# A Nanobody on a Helical Repeat Surface

The surface covered here is a greasy patch with a polar rim. Aromatic side chains project from the target's helices, a nearby loop adds more hydrophobic surface, and acidic and amide groups sit around the edges. The target is a TPR repeat-containing protein from Methanohalophilus; TPR repeats are helical modules that commonly mediate protein-protein contacts. The binder is a nanobody, a single antibody domain.

Target sequence: MEGMAAEKWFQLGFHAEYPEDKIRCYSRVLEVEKDSLIWDNEAIALVWTNKGIAHSDLTEYQEAIRCFDHALELDGNNPDIWYNRGIVYS

Starting nanobody: QVQLQESGGGLVEAGGSLRLSCLGSGLTSNFYFMGWFRQAPGKEREFVASIFSNFGLTNYADSVKGRFTISRDNAKNTVYLQMSSLKPEDTAVYYCAGGTPSGRDVWGQGTQVTVSS

Here is the predicted structure of the unmutated complex.
């Protein structure tokens, strides 16, 4: 069956205009993707990355770094995540 | 540079069908998430359908469930929206959008769908 709850929250976050709404939606994805057999580590890392970017847009840099570190735990050799993490310090 | 291009829009009678296509292009077109959104005149843009590339998981707005089908050809980096049983309220500009591994969103220019009664 579709992971409709997690996917619904993801598309809402993707489409949301404001970073606060993106954070709320992506946080819900991370809470409700309990059937992780459908959501692989790379997809979950992408959700953490997008949440981190939204935090960075709000200048919440400590929170952004924590999100990117979660993403790196799941996809540790991904240069895009390292790049996003590096931007926070610039 | 990564780009998305929609095609397949047009004028169709109520009850009819259309198939929209969204072609990704660029040096490294690698969308983990692709979706269709639409905007009717005077309304906010709304979600229609989405698909994750890695496991094919789909999601649909309630207003289109059972009438529209999203699908993806990863080899062609193309996503499709098969629209059936079209209604005048489906009239809108349809946009394709995708999420990349870097977290950047890419949006197409849109294709007009007009459903006459």
């Amino acid at each position: 069956m579709e992971g409709m709850a997690a996917e619904k929250w993801f598309q809402l976050g993707f489409h949301a205009e404001y970073p606060e709404d993106k954070i709320r939606c992506y946080s819900r994805v991370l809470e409700v993707e309990k059937d992780s057999l459908i959501w692989d580590n790379e997809a979950i890392a992408l959700v953490w990355t997008n949440k981190g970017i939204a935090h960075s847009d709000l200048t919440e840099y400590q929170e952004a770094i924590r999100c990117f570190d979660h993403a790196l735990e799941l996809d540790g050799n991904n240069p895009d995540i390292w790049y996003n993490r590096g931007i926070v310090y610039s | 540079q990564v780009q998305l291009q929609e095609s397949g829009g047009g004028l169709v009678e109520a009850g009819g069908s259309l198939r929209l296509s969204c072609l990704g292009s660029g040096l490294t077109s690698n969308f983990y998430f692709m979706g269709w959104f639409r905007q009717a005149p005077g309304k906010e843009r709304e979600f229609v359908a989405s698909i994750f590339s890695n496991f094919g998981l789909t999601n649909y707005a309630d207003s289109v469930k059972g009438r529209f089908t999203i699908s993806r050809d990863n080899a062609k980096n193309t996503v499709y929206l098969q629209m059936s049983s079209l209604k005048p309220e489906d009239t809108a500009v349809y946009y394709c959008a995708g999420g990349t591994p870097s977290g950047r969103d890419v949006w197409g220019q849109g294709t007009q769908v007009t459903v006459s009664s």

All structures and outcomes below were computed, with a model judging each interface; nothing was measured at the bench. Residues are numbered sequentially along each chain shown.

In the starting model, the nanobody's Phe33, in CDR1, packed on target Phe10, Gln11 and Phe14. Its Phe52, Phe55 and Leu57, in CDR2, covered target Glu7, Phe10, Ile38, Trp39 and Ala43. Framework residues Phe37, Arg45 and Trp107 gathered around target Phe14 and His15. CDR3 reached Phe14, Asp80 and Asn84.

Each step altered the incumbent, the best design so far, and a change was kept only if the model preferred the result.

## Step 1: Tyr32Asn

The first change was in CDR1, where the binder's Tyr32 packed on target Leu46. Asparagine replaced the aromatic ring with a short, polar amide.

The model predicted a large loss, so the starting design remained the incumbent. It did not settle on a placement for Asn32. The likely reason is that a small amide offers leucine much less hydrophobic surface than tyrosine does.

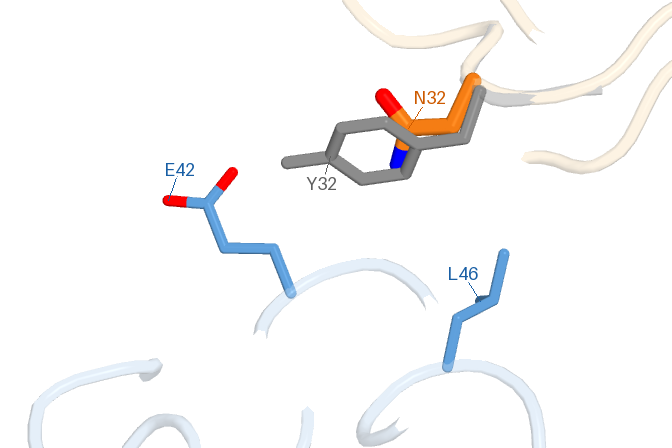
Tyr32Asn laid onto the earlier design's pose, with the old side chain in gray, the new one in orange, and target residues Glu42 and Leu46 in blue. Throughout, dashed lines are the polar contacts of just the one model drawn; only those that persist from model to model count as bonds in the text.

## Step 2: Pro101Trp

Next came CDR3, where the binder's Pro101 made only marginal contact with target Leu46 and Asp80. Tryptophan put a large aromatic side chain there.

The modelled interface deteriorated plainly, though not drastically, and the incumbent stood. Trp101 had no reliable position in the model, so the contacts do not explain why the added surface failed to help.

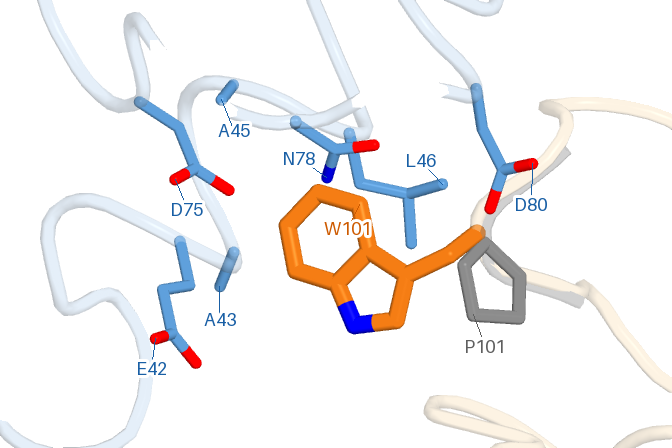
Pro101Trp, shown with target residues including Leu46, Asn78 and Asp80.

## Step 3: Phe52Tyr

In CDR2, the binder's Phe52 lay against target Glu7, Phe10 and Trp39. Tyrosine kept the ring and added a hydroxyl group.

This small edit made the design far less likely to bind, by the model, and it was not carried forward. The new side chain could not be placed with confidence. One inference is that the polar hydroxyl was poorly accommodated where phenylalanine had met two aromatic residues.

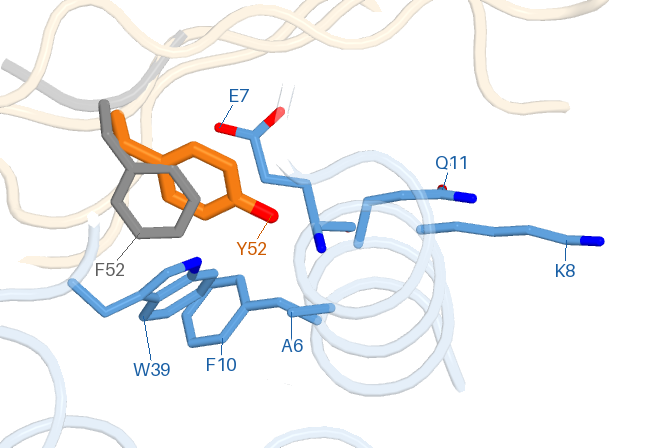
Phe52Tyr laid onto the earlier design's pose, with target residues including Glu7, Phe10 and Trp39.

## Step 4: Phe33Glu

Back in CDR1, the binder's Phe33 packed on target Phe10, Gln11 and Phe14. Glutamate exchanged its ring for a negatively charged chain.

The result was a large predicted loss, and the incumbent was unchanged. Glu33 was left without a dependable pose. A charged group is probably a poor substitute for an aromatic ring between two phenylalanines.

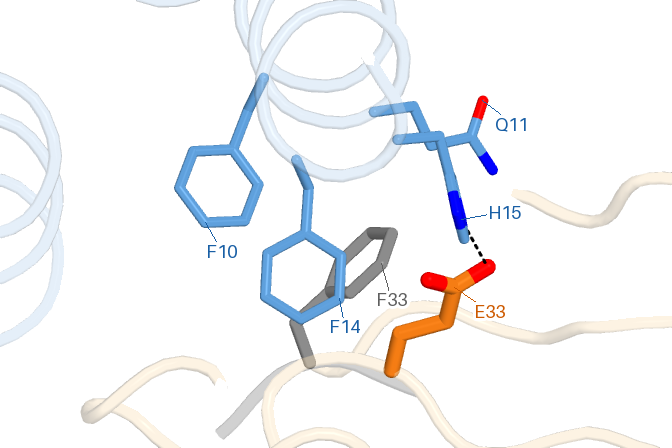
Phe33Glu, shown with target residues Phe10, Gln11, Phe14 and His15.

## Step 5: Phe33Leu

The same binder position, with the same contacts to Phe10, Gln11 and Phe14, was then given leucine. This side chain is hydrophobic, but smaller and not aromatic.

Again the modelled interface deteriorated sharply, leaving the incumbent in place. No trustworthy placement emerged for Leu33. Since charge was not involved this time, the missing aromatic surface is the likelier culprit.

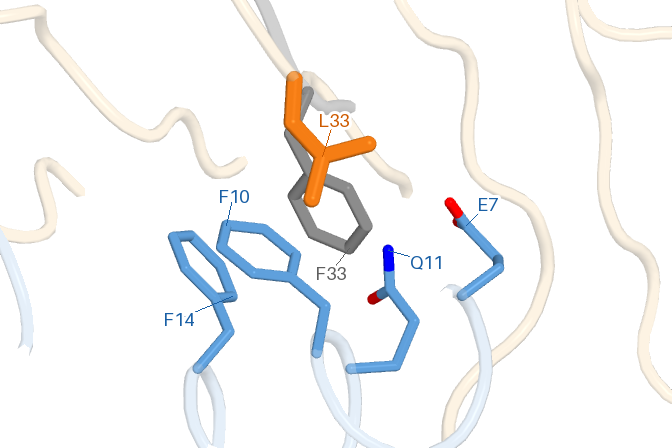
Phe33Leu, shown with target residues Glu7, Phe10, Gln11 and Phe14.

## Step 6: Phe33Arg

Arginine was the third replacement for the binder's Phe33, still set against target Phe10, Gln11 and Phe14. It brought length and a positive charge, with acidic Glu7 not far away.

By the model, this version was much less likely to bind, and it was dropped. Arg33 had no well-defined pose. Whatever its charge might have offered, it apparently did not make up for losing the phenyl ring.

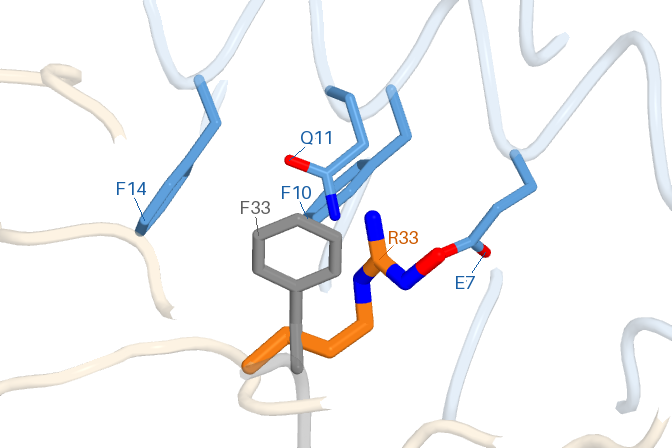
Phe33Arg, shown with target residues Glu7, Phe10, Gln11 and Phe14.

## Step 7: Phe33Leu with Asp105Glu

This step paired two changes. Phe33Leu returned, at the position facing target Phe10, Gln11 and Phe14, and Asp105Glu lengthened an acidic side chain in CDR3 that packed on target Phe14.

A large predicted loss followed, and the incumbent held. Neither new side chain was placed with confidence. Phe33Leu alone had already cost as heavily, so this result says little about Asp105Glu.

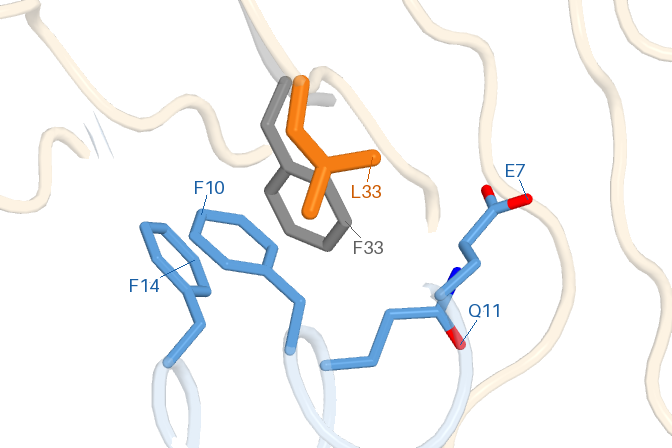
Phe33Leu from the paired step, shown with target residues Glu7, Phe10, Gln11 and Phe14.

## Step 8: Leu57Ile with Ser102Phe

Two more changes came together. In CDR2, the binder's Leu57 packed on target Glu7 and Ile38, and isoleucine altered its shape. In CDR3, Ser102 packed on target Asp80 while its backbone hydrogen-bonded to Asn84; phenylalanine made that side chain large and hydrophobic.

The pair brought a plain predicted loss, and neither was kept. Both replacements lacked a settled pose. A bulky, greasy ring beside an aspartate is one possible problem, but the step cannot separate the two changes.

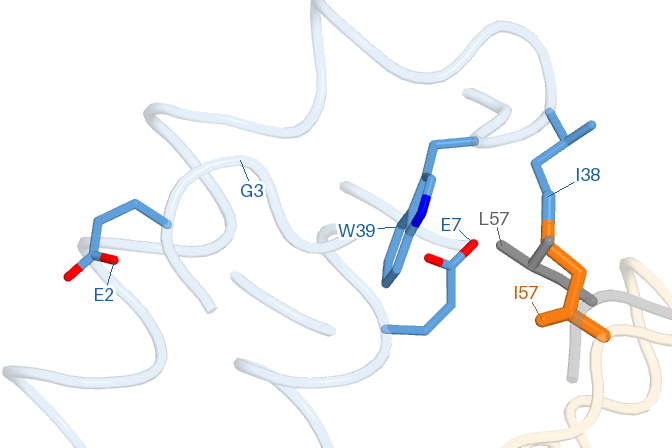
Leu57Ile from the paired step, shown with target residues including Glu7, Ile38 and Trp39.

## Step 9: Asn54Leu

The binder's Asn54, in CDR2, lightly brushed target Asp40 and Glu42. Leucine replaced its polar amide with a hydrocarbon chain.

Despite those slight contacts, the modelled interface deteriorated severely, and the incumbent remained. Leu54 found no convincing position. A hydrophobic side chain is likely a poor match for two acidic neighbors.

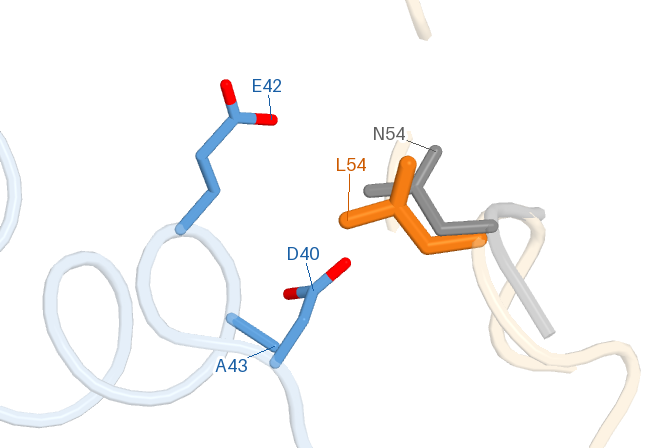
Asn54Leu laid onto the earlier design's pose, with target residues Asp40, Glu42 and Ala43.

## Step 10: Gly99Asn

In CDR3, the binder's Gly99 just grazed target Phe14. Asparagine gave this position a side chain with a polar amide.

Here the model predicted a large gain, and Gly99Asn became part of the new incumbent. Asn99 packed on target Phe14 and Leu46 and formed a hydrogen bond with Asn50. Elsewhere, Phe55 gained contact with Asp40 and Leu57 with Trp39, while Phe52 gave up Glu7. The likely benefit is an amide that pairs with a polar target residue while filling space near hydrophobic ones.

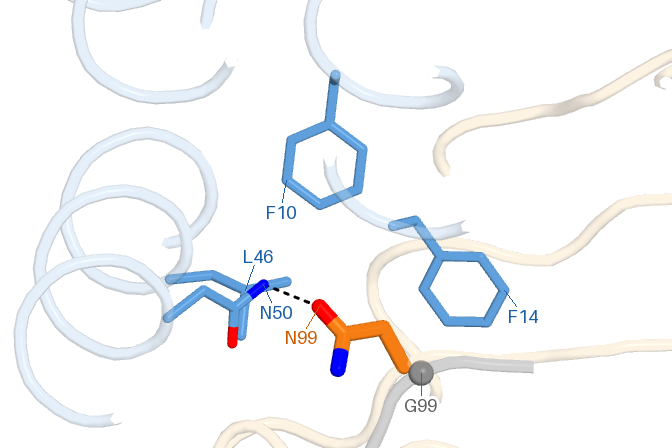
Gly99Asn, shown with target residues Phe10, Phe14, Leu46 and Asn50.

## Step 11: Pro101Tyr

With Asn99 in place, the binder's Pro101 came up again. It made faint contact with target Leu46, Thr49 and Asn78, and tyrosine now introduced an aromatic ring with a hydroxyl.

The new version was more likely to bind, by the model: a clear gain that made it the incumbent. Tyr101 packed on target Glu42. Meanwhile Tyr32 picked up Phe10, Trp39 and Ala43, as Phe52 and Phe55 let go of Trp39 and Phe55 also lost Asp40. The broader contact of Tyr32 may have contributed. Tryptophan had done poorly here, but before Asn99 was present, so the two results are not a direct comparison.

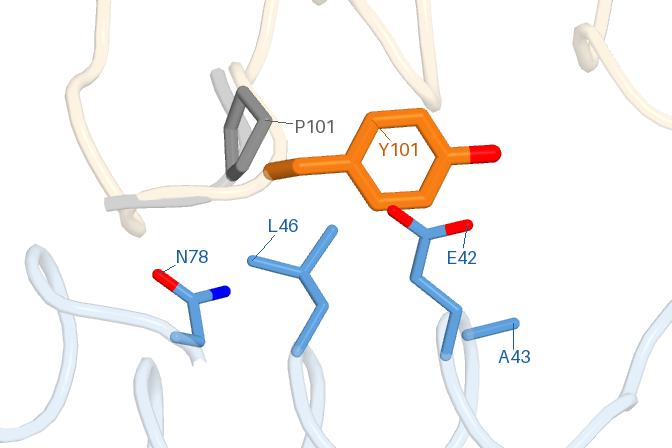
Pro101Tyr, shown with target residues Glu42, Ala43, Leu46 and Asn78.

## Step 12: Gly98Asn

Beside Asn99, the binder's Gly98 touched target Phe14 only lightly. Asparagine added a side chain to this glycine too.

The outcome was a large predicted loss, so Gly98 was retained. Asn98 still had only slight contact with Phe14. Tyr32 lost Phe10, Trp39 and Ala43, while Phe52 and Phe55 regained Trp39 and Phe55 also regained Ala43. The lost Tyr32 contacts may account for some of the damage.

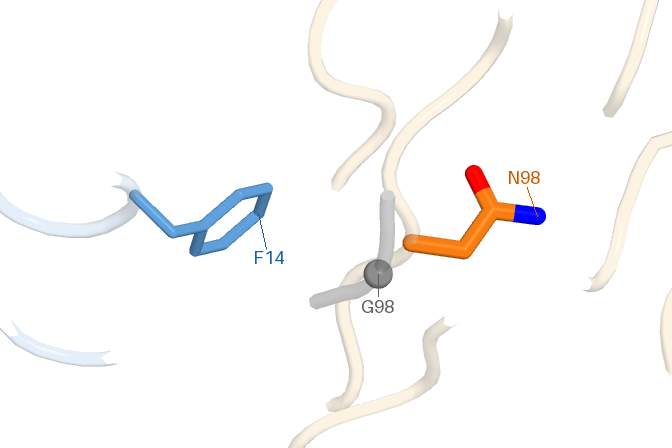
Gly98Asn, shown with target residue Phe14.

## Step 13: Gly98Gln

The same glycine, with its same light touch on target Phe14, was next changed to glutamine, which carries its amide on a longer chain.

Once more the model foresaw a heavy loss, and the incumbent was left alone. Gln98 came no closer to Phe14 than glycine had, and Asn59 gained a contact with Lys8. These contacts do not explain the drop.

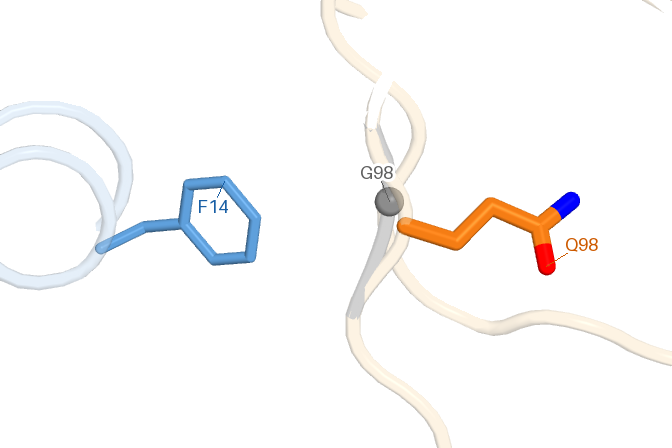
Gly98Gln, shown with target residue Phe14.

## Step 14: Ala97Ile

One residue earlier in CDR3, the binder's Ala97 packed on target Phe14. Isoleucine kept the hydrophobic character but took up more room.

The modelled interface became much worse, and alanine stayed. Ile97 had no secure placement. As polarity barely changed, its extra bulk is the simplest suspect.

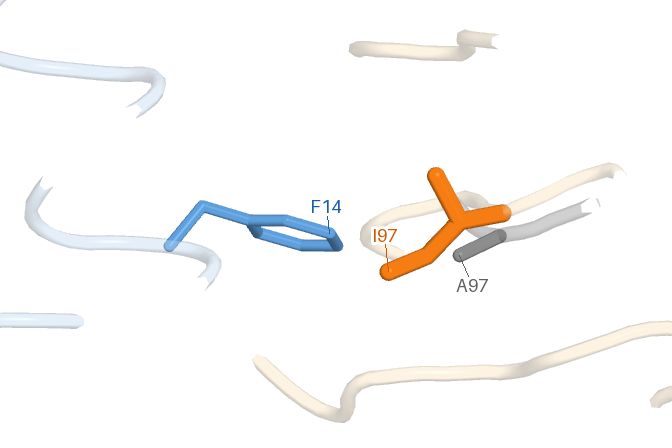
Ala97Ile, shown with target residue Phe14.

## Step 15: Ser53Pro with Leu57Trp

Two CDR2 changes arrived together. The binder's Ser53 had no steady target contact and became proline. Leu57, packed on target Glu7 and Ile38, became tryptophan.

The pair earned a plain predicted gain, and both entered the incumbent. Pro53 still had no lasting contact, and Trp57 packed on Ile38 but no longer on Glu7. Phe52 also lost Phe10. Tryptophan's broad surface may suit isoleucine, yet the contact list is no longer than before, and the two changes were never tested apart.

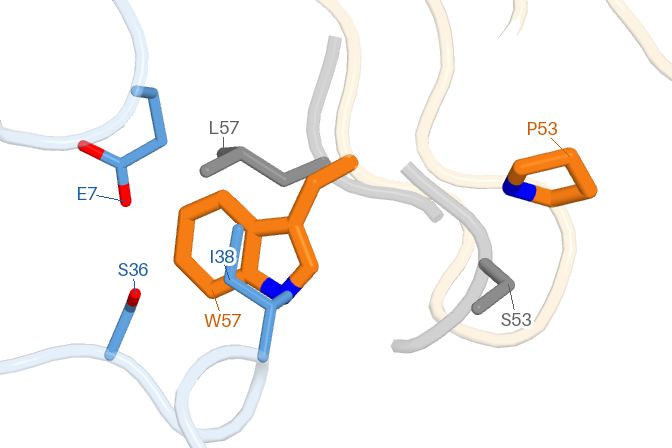
Leu57Trp and Ser53Pro, shown with target residues Glu7, Ser36 and Ile38.

## Step 16: Gly103Leu

In CDR3, the binder's Gly103 sat close to target Leu46, Thr49, Asn50 and Ile53 with only slight contact. Leucine added a sizable hydrophobic side chain.

This was much less likely to bind, by the model, and the incumbent survived. Leu103 could not be positioned reliably. There may simply be too little room for a side chain of that size.

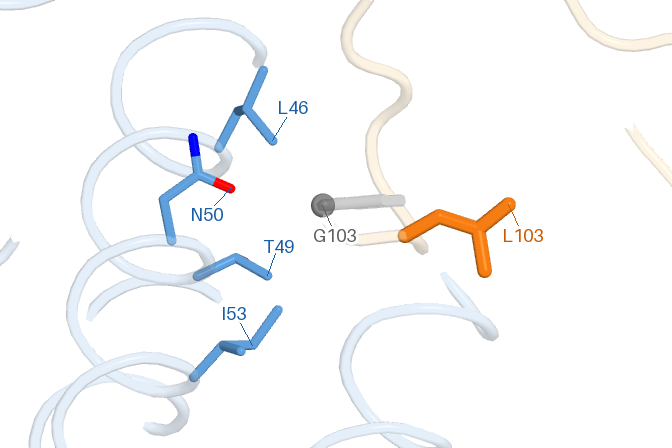
Gly103Leu laid onto the earlier design's pose, with target residues Leu46, Thr49, Asn50 and Ile53.

## Step 17: Asn99Gln with Asp105Glu

Two CDR3 side chains were lengthened together. The binder's Asn99 packed on target Phe10 and Phe14 and hydrogen-bonded to Asn50; glutamine kept the amide. Asp105 packed on Phe14 and formed a salt bridge with Lys22; glutamate kept the charge.

A large predicted loss resulted, and neither change was adopted. Gln99 kept the bond to Asn50 but exchanged Phe10 for Leu46. Glu105 still packed on Phe14 but lost the salt bridge, a plausible cost. Arg45 also lost its packing on His15. The shares of the two changes remain unknown.

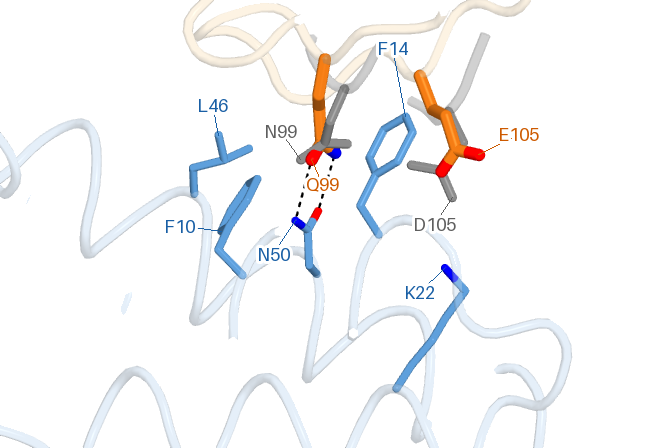
Asn99Gln and Asp105Glu, shown with target residues Phe10, Phe14, Lys22, Leu46 and Asn50.

## Step 18: Tyr32Asn with Gly103Ala

Tyr32Asn returned, now with Gly103Ala. In the incumbent, the binder's Tyr32 packed on target Phe10, Trp39, Ala43 and Leu46, and its side chain hydrogen-bonded to the backbone of Ile38. Gly103 only skimmed Leu46, Thr49, Asn50 and Ile53.

The model predicted another large loss, and the incumbent stayed. Asn32 kept only Leu46, while Ala103 had the same slight contacts as glycine. Arg45 also lost its contacts with His15. The shrunken contact at position 32 is a likely contributor, though the alanine cannot be cleared.

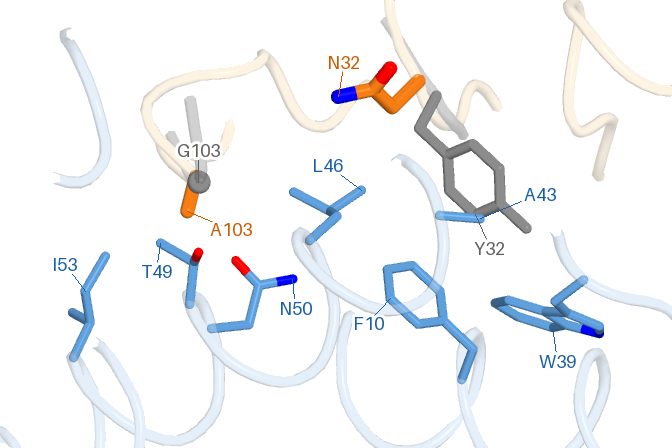
Tyr32Asn and Gly103Ala, shown with target residues including Phe10, Trp39, Ala43 and Leu46.

## The best design

The last incumbent is the overall best. It carries Ser53Pro, Leu57Trp, Gly99Asn and Pro101Tyr, and the model rates it far more likely to bind than the starting nanobody.

Final nanobody: QVQLQESGGGLVEAGGSLRLSCLGSGLTSNFYFMGWFRQAPGKEREFVASIFPNFGWTNYADSVKGRFTISRDNAKNTVYLQMSSLKPEDTAVYYCAGNTYSGRDVWGQGTQVTVSS

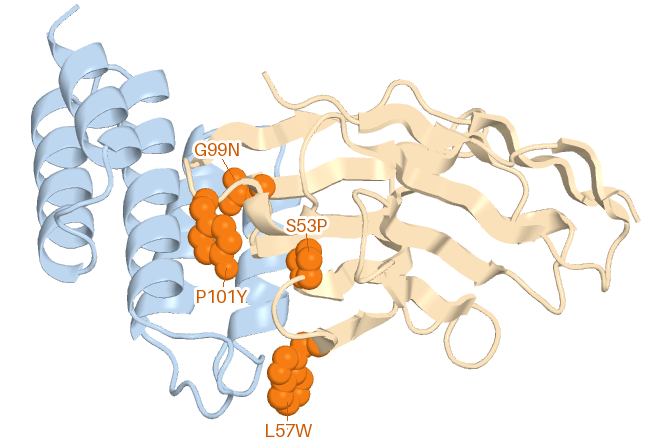
The whole final complex, with the target in pale blue, the binder in pale orange, and side chains that differ from the start as orange spheres.

## What this target wants from a binder

The predictions favor an aromatic core. Phe33 should stay phenylalanine against target Phe10 and Phe14, since leucine, glutamate and arginine all fared badly. Phe52 is similarly demanding: even tyrosine brought a large predicted loss. Tyr32 appears valuable for its packing and its bond to the Ile38 backbone.

In CDR3, the predictions favor a short amide at position 99, reaching target Asn50 while packing on nearby phenylalanines. Tyrosine at 101 helped once Asn99 was present. Asp105 looks worth keeping for its salt bridge to Lys22, though glutamate was only tried alongside other changes. Tryptophan at 57, against Ile38, came with Pro53, so that gain belongs to the pair.

Small residues matter as well. The predictions favor glycine at 98, alanine at 97 and glycine at 103, with alanine at 103 unresolved. They also advise against leucine at 54, near target Asp40 and Glu42, and suggest caution with a large hydrophobic residue at 102, near Asp80. The general lesson is to keep aromatic rings on the greasy patch, place polar groups where they have partners, and leave the tight spots small.